# Editing a minibinder against a cytochrome P460 domain protein

The target was a cytochrome P460 domain-containing protein from Alphaproteobacteria.

Target sequence: MEELQKAYGKSGSDIAASYQSWRLYSKVPYVSFTHGERYVTNYANAAAKAYGAYESSGVMPEGATLAKDSFSVTAAGQVSIGPLFIMEKMGAGFAAETNDWRYSMIMPNGAVFGVTGGKGSDNVQFCADCHMATDTDSMFFLPEEYRVK

Starting binder: GKKNERLFLFLFFKKGGKPSLDYTEGVNKMTKEDVLEFADYVIKNYGKETRAYKDALKIKKKVIEKSKLSPFDIQFIFFKMLDIYEEYIR

Predicted structure:
């Protein structure tokens, strides 16, 4: 886990530097079929504490931030670090087309792939396109068997 | 045109025919044609038994058989291309 935070930290992102200290909502790393069949772990900051109600979380307040890191295991048994996926709730009116979520993705070499409303915003639009299909404030939730309760 | 329908943003440079991904350069939007070119490179360069070859066939099938890709199709294609690139090509 420290290797992932170290890799993403090359970006200079405050979220990359701190997300592993946030509350963990997955019991174990689990395979996500919607994020490339990679192992993922779900974190959310204090402002996002309503995430623990999962489908009953309602609309997240400004400052609520969800982070999902990822990795795979190669045939040789080595950990291959995947992207860090970030959703940050911005102030009302930020972007109706994303339910005011700012998406960003940090690659394992520290490159910031894109930020909604910022540099490379077109790179992360597909994240919002998929997440806007929910009626739960653009949030998908991990399988019940992996949830921290 | 429909060939230029935005699927996702994915930097794709050919360096001597080999796919390259540059996370820090200006964004080039990938089309269905660009995705098929990537898949064909993988099919040509990796054995039929590899996960890369098998996943490239799945990518081609989705792109060829559907007139319009859903957001779930787009994320499947994106992450499979990323996995193939990171494990086999980079």
């Amino acid at each position: 886990m420290e290797e992932l935070q170290k890799a993403y930290g090359k970006s200079g992102s405050d979220i990359a530097a701190s997300y592993q200290s946030w509350r963990l909502y997955s019991k174990v790393p689990y395979v996500s079929f919607t994020h490339g069949e990679r192992y993922v772990t779900n974190y959310a900051n204090a402002a996002a504490k309503a995430y623990g109600a999962y489908e009953s979380s309602g609309v997240m307040p400004e400052g609520a931030t969800l982070a999902k890191d990822s990795f795979s295991v190669t045939a040789a048994g080595q950990v291959s670090i995947g992207p860090l996926f970030i959703m940050e709730k911005m102030g009302a009116g930020f972007a109706a087309e994303t339910n005011d979520w700012r998406y960003s993705m940090i690659m394992p070499n520290g490159a910031v792939f894109g930020v909604t409303g910022g540099k490379g915003s077109d790179n992360v639009q597909f994240c919002a396109d998929c997440h806007m299909a929910t009626d739960t404030d653009s949030m998908f939730f991990l399988p019940e068997e992996y949830r921290v309760k | 045109g429909k060939k230029n329908e935005r699927l996702f943003l994915f930097l794709f440079f050919k360096k001597g025919g080999k796919p390259s991904l540059d996370y820090t350069e200006g964004v080039n939007k990938m089309t269905k044609e660009d995705v098929l070119e990537f898949a064909d490179y993988v099919i040509k360069n990796y054995g039929k038994e590899t996960r890369a070859y098998k996943d490239a066939l799945k990518i081609k099938k989705k792109v060829i058989e559907k007139s319009k890709l859903s957001p779930f199709d787009i994320q499947f294609i994106f992450f499979k291309m990323l996995d193939i690139y990171e494990e086999y090509i980079r």

Every structure and effect described here came from computer prediction, not measurement.

## Trial 1: L9S/F10Y

L9S/F10Y, in the binder's first strand, left computed binding about level. L9 had rested against target D122 and N123; serine gave up D122 but hydrogen-bonded to N123, while Y10 reached target F113. Gains and losses may have cancelled, and the starting design remained the running best.

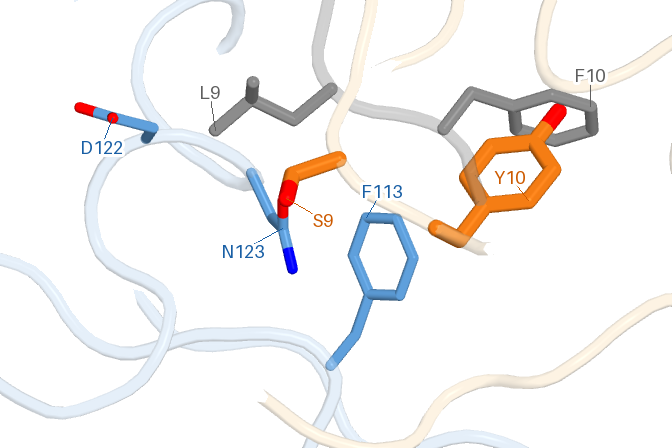
L9S/F10Y near target F113, D122 and N123, with old side chains gray, new ones orange and target residues blue. Here and below, any dashes link polar atoms that lie close in one sampled model; the discussion ignores those that don't recur across predictions.

## Trial 2: T24S

T24S made no real difference in silico and was set aside. Neither threonine nor serine at this loop position held a steady contact with the target, so the missing methyl group probably mattered little.

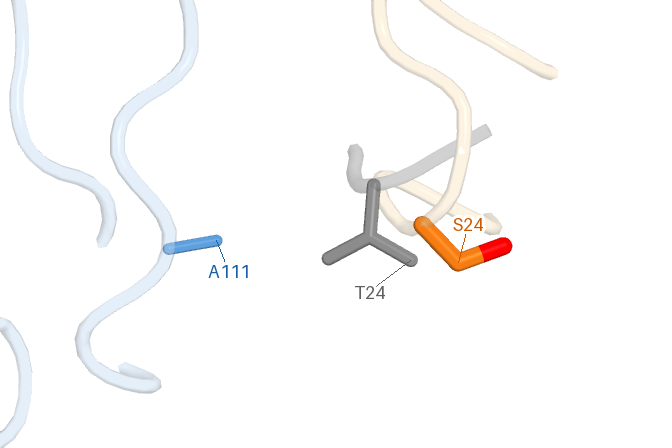
T24S beside target A111.

## Trial 3: F78Y

With F78Y, computed binding went down. F78, in the binder's third helix, had nestled against target M105, F113 and F126, and the tyrosine variant could not be placed with confidence. Tyrosine adds only a hydroxyl, which suggests that this greasy patch lacked either room or a hydrogen-bond partner for it.

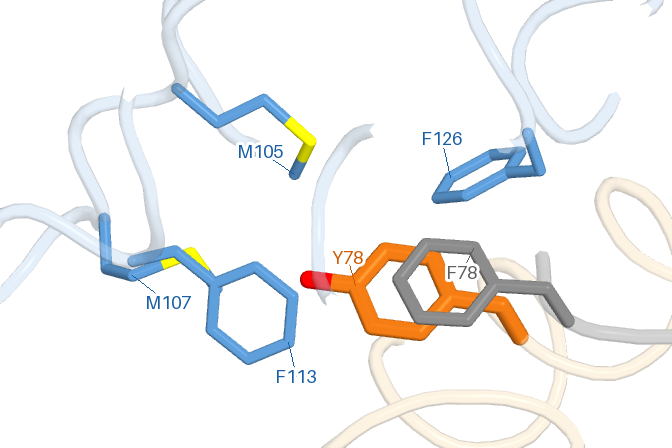
F78Y among target M105, M107, F113 and F126.

## Trial 4: I74M/F78I/L82D

I74M/F78I/L82D gave a poorer predicted binder. Along the third helix, I74 had met target F126, F78 the hydrophobic patch, and L82 target P83 and M107. No reliable arrangement emerged for the variant. Losing a ring and bringing a charge to a nonpolar surface were both plausible costs, though neither was isolated.

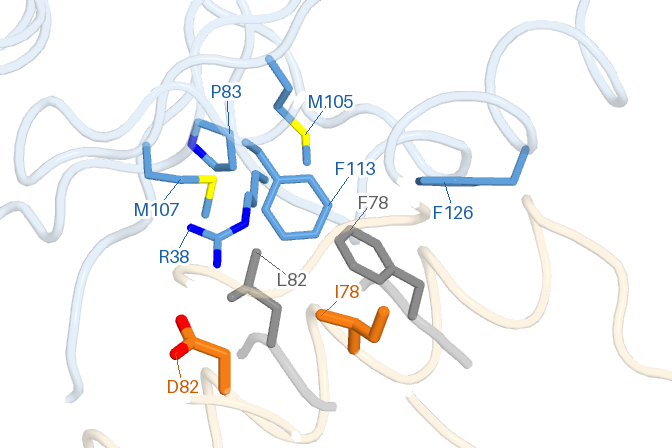
F78I/L82D, laid onto the earlier design's pose, with target R38, P83, M105, M107, F113 and F126.

## Trial 5: T24S/D34E

T24S/D34E roughly matched the running best in silico and was not kept. Neither the loop position nor the first-helix position engaged the target steadily, before or after, and both edits preserved the side chain's character.

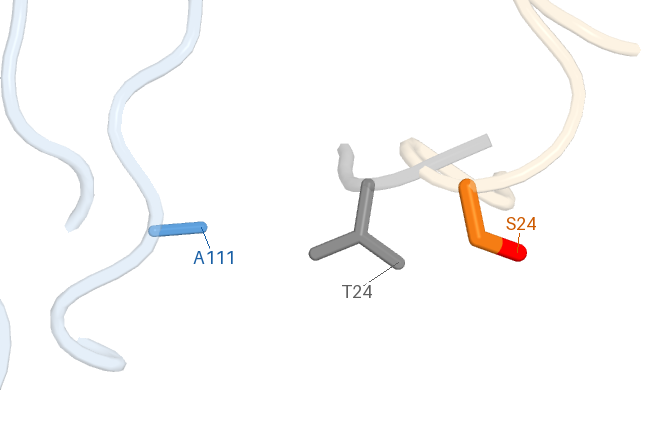
T24S with target A111.

## Trial 6: V27T/Q75L/K80Y

V27T/Q75L/K80Y underperformed in silico, and its placement was uncertain. In the third helix, Q75 had leaned on target T34 and K80 had formed a salt bridge with target E37; V27, in the second strand, had no steady partner. Tyrosine cannot supply that charge pairing, which was one possible cause.

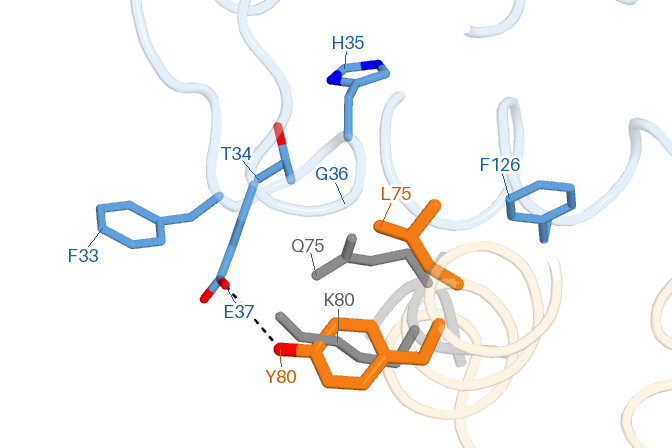
Q75L/K80Y near target T34, H35, G36 and E37.

## Trial 7: Y23R/D73E/F79L

Computed binding went down with Y23R/D73E/F79L. The binder's loop residue Y23 had covered target M107, N109, A111 and F113. In the third helix, F79 had touched target H35, G36 and F85, while D73 made no lasting contact. The variant found no dependable pose, perhaps because it had shed broad aromatic surfaces.

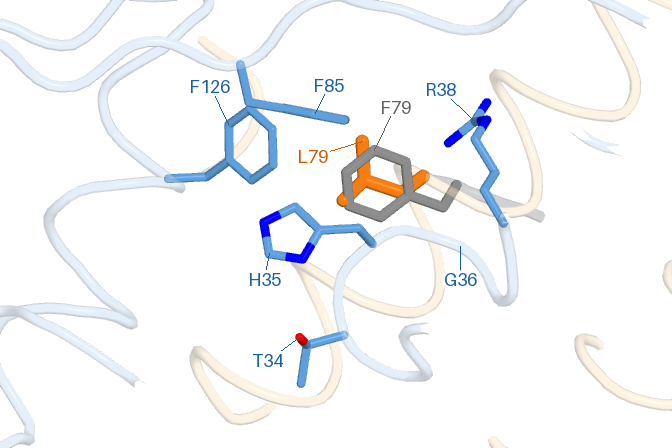
F79L near target H35, G36, F85 and F126.

## Trial 8: F8Y/L11G/Q75M

F8Y/L11G/Q75M was a poorer predicted binder, with no trustworthy placement. F8 had only grazed target F126, L11 had no steady partner, and Q75 had met target T34. Glycine may have loosened the first strand, or methionine may have suited position 75 poorly; the trial could not separate these.

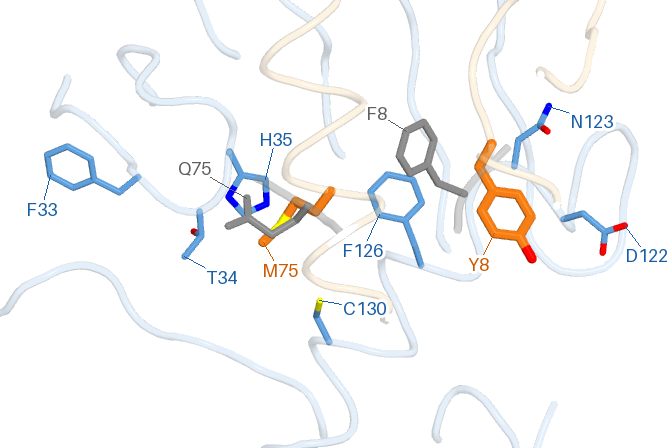
F8Y/Q75M near target T34, H35, N123 and F126.

## Trial 9: L11P/F72W

With L11P/F72W, computed binding went up sharply, and this became the running best. In the first strand, P11 reached target F113, which leucine had not. In the third helix, W72 kept phenylalanine's contacts with target T34 and C130, and its larger ring extended to F140.

Elsewhere, binder Q75 gained a hydrogen bond to the backbone of target H35 and binder F79 picked up target M105, while binder K29 left target D122. Broader hydrophobic contact probably helped, but the credit belonged to the pair.

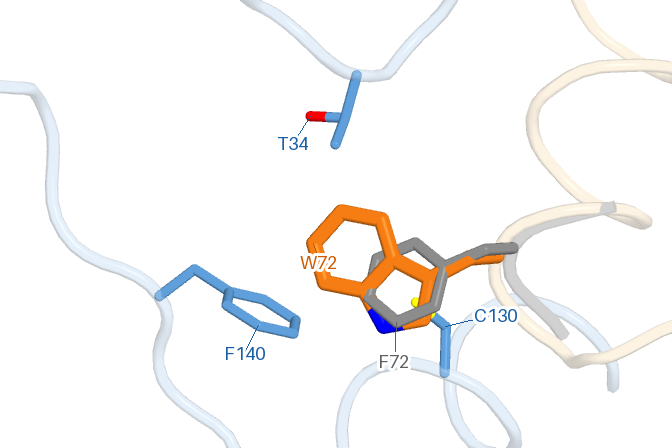
F72W with target T34, C130 and F140.

## Trial 10: V27S

V27S underperformed the new running best in silico. By now V27 lay against target F113 and N123, whereas serine only brushed N123. A small polar side chain apparently could not replace valine's nonpolar bulk against the ring.

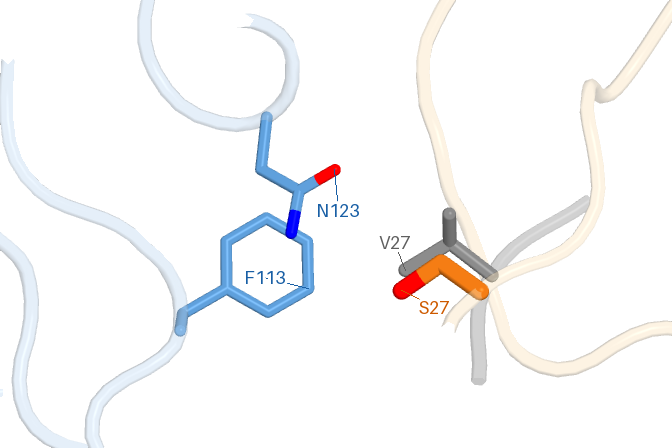
V27S beside target F113 and N123.

## Trial 11: F12R/G16N/T24S

F12R/G16N/T24S produced a better predicted binder, and all three loop edits were carried forward. Positions 12 and 16 had no steady target contact before or after, and S24 merely skimmed target A111. Binder D55 also came near target E37, normally an unfavorable meeting of like charges. The contacts did not explain this gain.

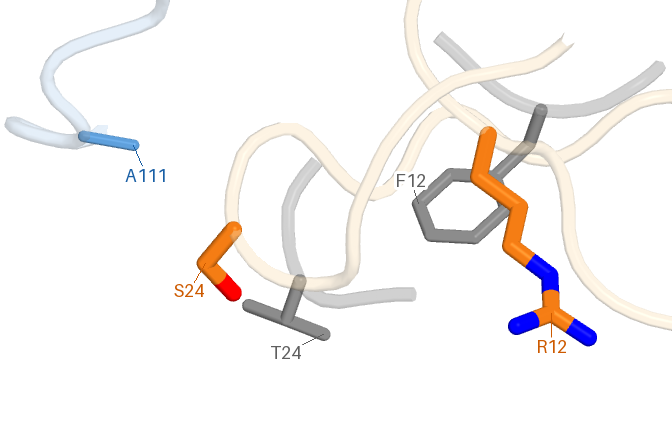
F12R/T24S with target A111.

## Trial 12: K80Y/E87T

K80Y/E87T, both in the third helix, sent computed binding far down. K80 had paired with target E37 and hydrogen-bonded to the backbone of G36; tyrosine scarcely reached E37. T87 lost glutamate's contact with target T74.

The binder shifted, gaining some contacts, but its L9 left target D122 and N123 and its P11 left target F113. The lysine may have anchored the pose, although K80Y was never tested alone.

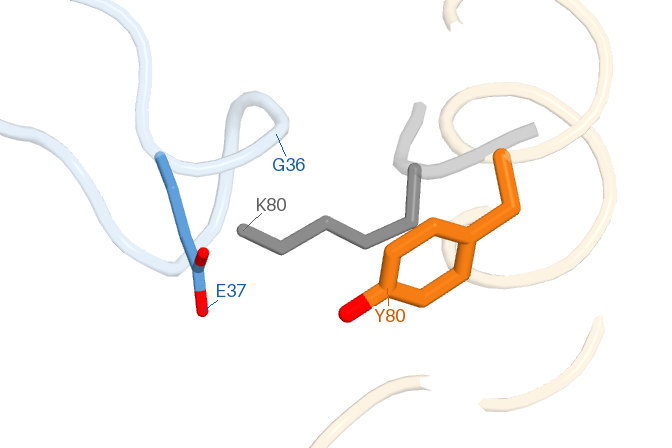
K80Y beside target G36 and E37.

## Trial 13: P11I/Y23S/L82F

P11I/Y23S/L82F was a much poorer predicted binder, and its position on the target was unresolved. P11 had touched target F113, L82 target M107, and Y23 the target loop at M107, P108, N109 and A111. Shrinking tyrosine to serine plausibly uncovered that loop, though the other edits may have contributed.

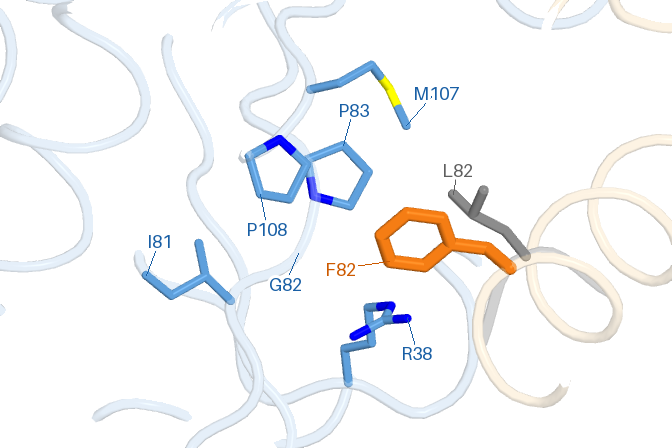
L82F near target R38, P83, M107 and P108.

## Trial 14: L9K/F79L/E87I

L9K/F79L/E87I underperformed badly in silico. K9 lost leucine's hold on target D122 and N123. L79 kept target H35 and F85 and added G36 and a backbone hydrogen bond to R38, but no longer reached M105 or F126. I87 retained target T74 and added S80.

Binder D83 gained contacts with target R38 and S72, while binder Q75 lost its hydrogen bond to target H35. The new contacts seemingly could not repay the losses.

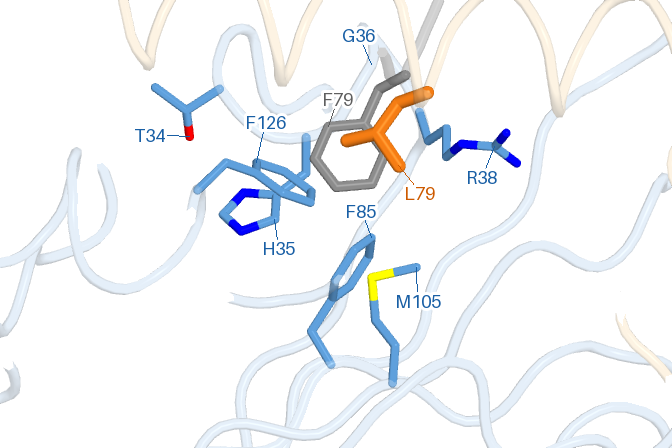
F79L among target H35, R38, F85, M105 and F126.

## Trial 15: D83A

D83A outperformed the running best in silico and replaced it. This third-helix aspartate had originally formed a salt bridge with target R38, but by now hardly touched it. Alanine lightly met target G36 and R38, while binder S24 gained a hydrogen bond to target N109 and binder E87 settled against target S72. Removing a poorly paired charge may have let the binder seat better.

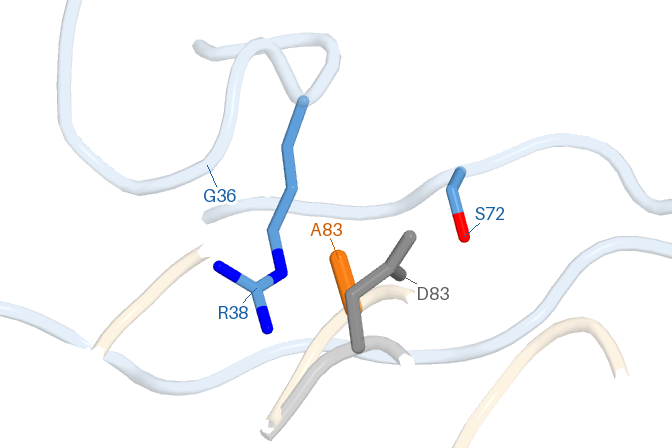
D83A with target G36, R38 and S72.

## Trial 16: Y23V/V27N/E87H

Computed binding went down steeply with Y23V/V27N/E87H, which yielded no credible pose. Y23 had lain along target M107, P108 and N109, V27 had touched target F113, and E87 had hydrogen-bonded to target S72. A polar residue at position 27 echoed V27S, but any of the edits could have mattered.

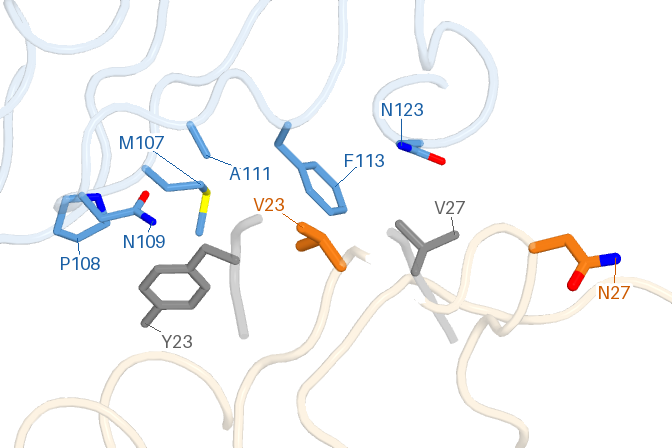
Y23V/V27N, laid onto the earlier design's pose, near target M107, P108, N109 and F113.

## Trial 17: L82F

L82F alone made a poorer predicted binder. Leucine had touched target M107; phenylalanine also reached R38, P83 and P108, but binder S24 lost its hydrogen bond to target N109. The bulkier ring may have disturbed the neighboring fit even as it touched more surface.

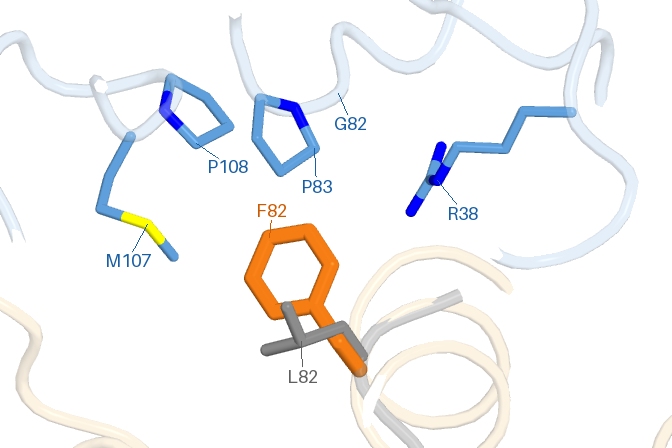
L82F among target R38, P83, M107 and P108.

## Trial 18: S24T/Q75H/F78E

S24T/Q75H/F78E underperformed by a wide margin in silico and could not be reliably positioned. S24 had hydrogen-bonded to target N109, and Q75 to the backbone of target H35. Replacing F78 with a charge against target M105, F113 and F126 seemed the likeliest cost, though that edit was not isolated.

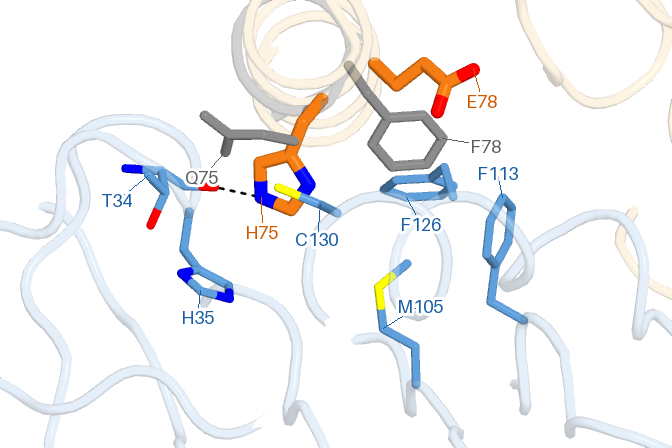
Q75H/F78E near target T34, H35, M105, F113 and F126.

## L11P/F12R/G16N/T24S/F72W/D83A

The best design overall came from trial 15 and included the edits kept in trials 9 and 11. It was a far better predicted binder than the start, with a confidently modelled interface.

Final binder: GKKNERLFLFPRFKKNGKPSLDYSEGVNKMTKEDVLEFADYVIKNYGKETRAYKDALKIKKKVIEKSKLSPWDIQFIFFKMLAIYEEYIR

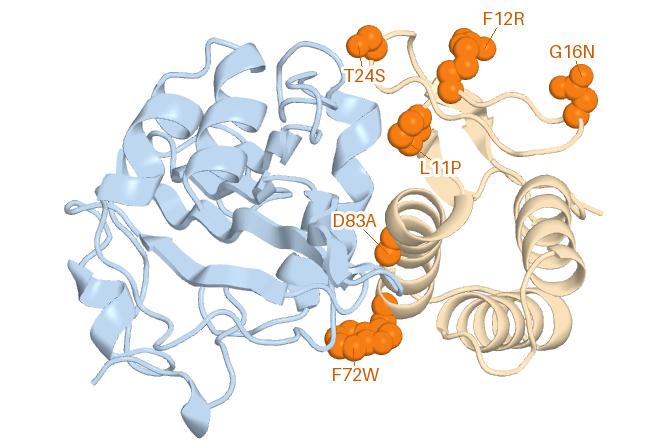
The whole final complex, with the target pale blue, the binder pale orange and side chains that differ from the start as orange spheres.

The predictions favored a third helix presenting hydrophobic side chains: F78 and F79 against the patch formed by target F85, M105, F113 and F126, flanked by I74 and a modestly sized L82. Binder P71 and W72 extended this surface to target D129, C130 and T34. Polar support came from the Q75 amide at the backbone of target H35, the positive K80 at target E37 and E87 at target S72, while position 83 did better with a small, neutral alanine.

Outside that helix, the predictions favored nonpolar P11 and V27 on target F113, and retained L9 against target D122 and N123, with aromatic Y23 and hydrogen-bonding S24 near target N109. Single edits argued against a hydroxyl on F78, serine at position 27 and phenylalanine at position 82. Combined edits suggested, less firmly, avoiding charges against the hydrophobic patch and the loss of binder Y23, F79 or K80.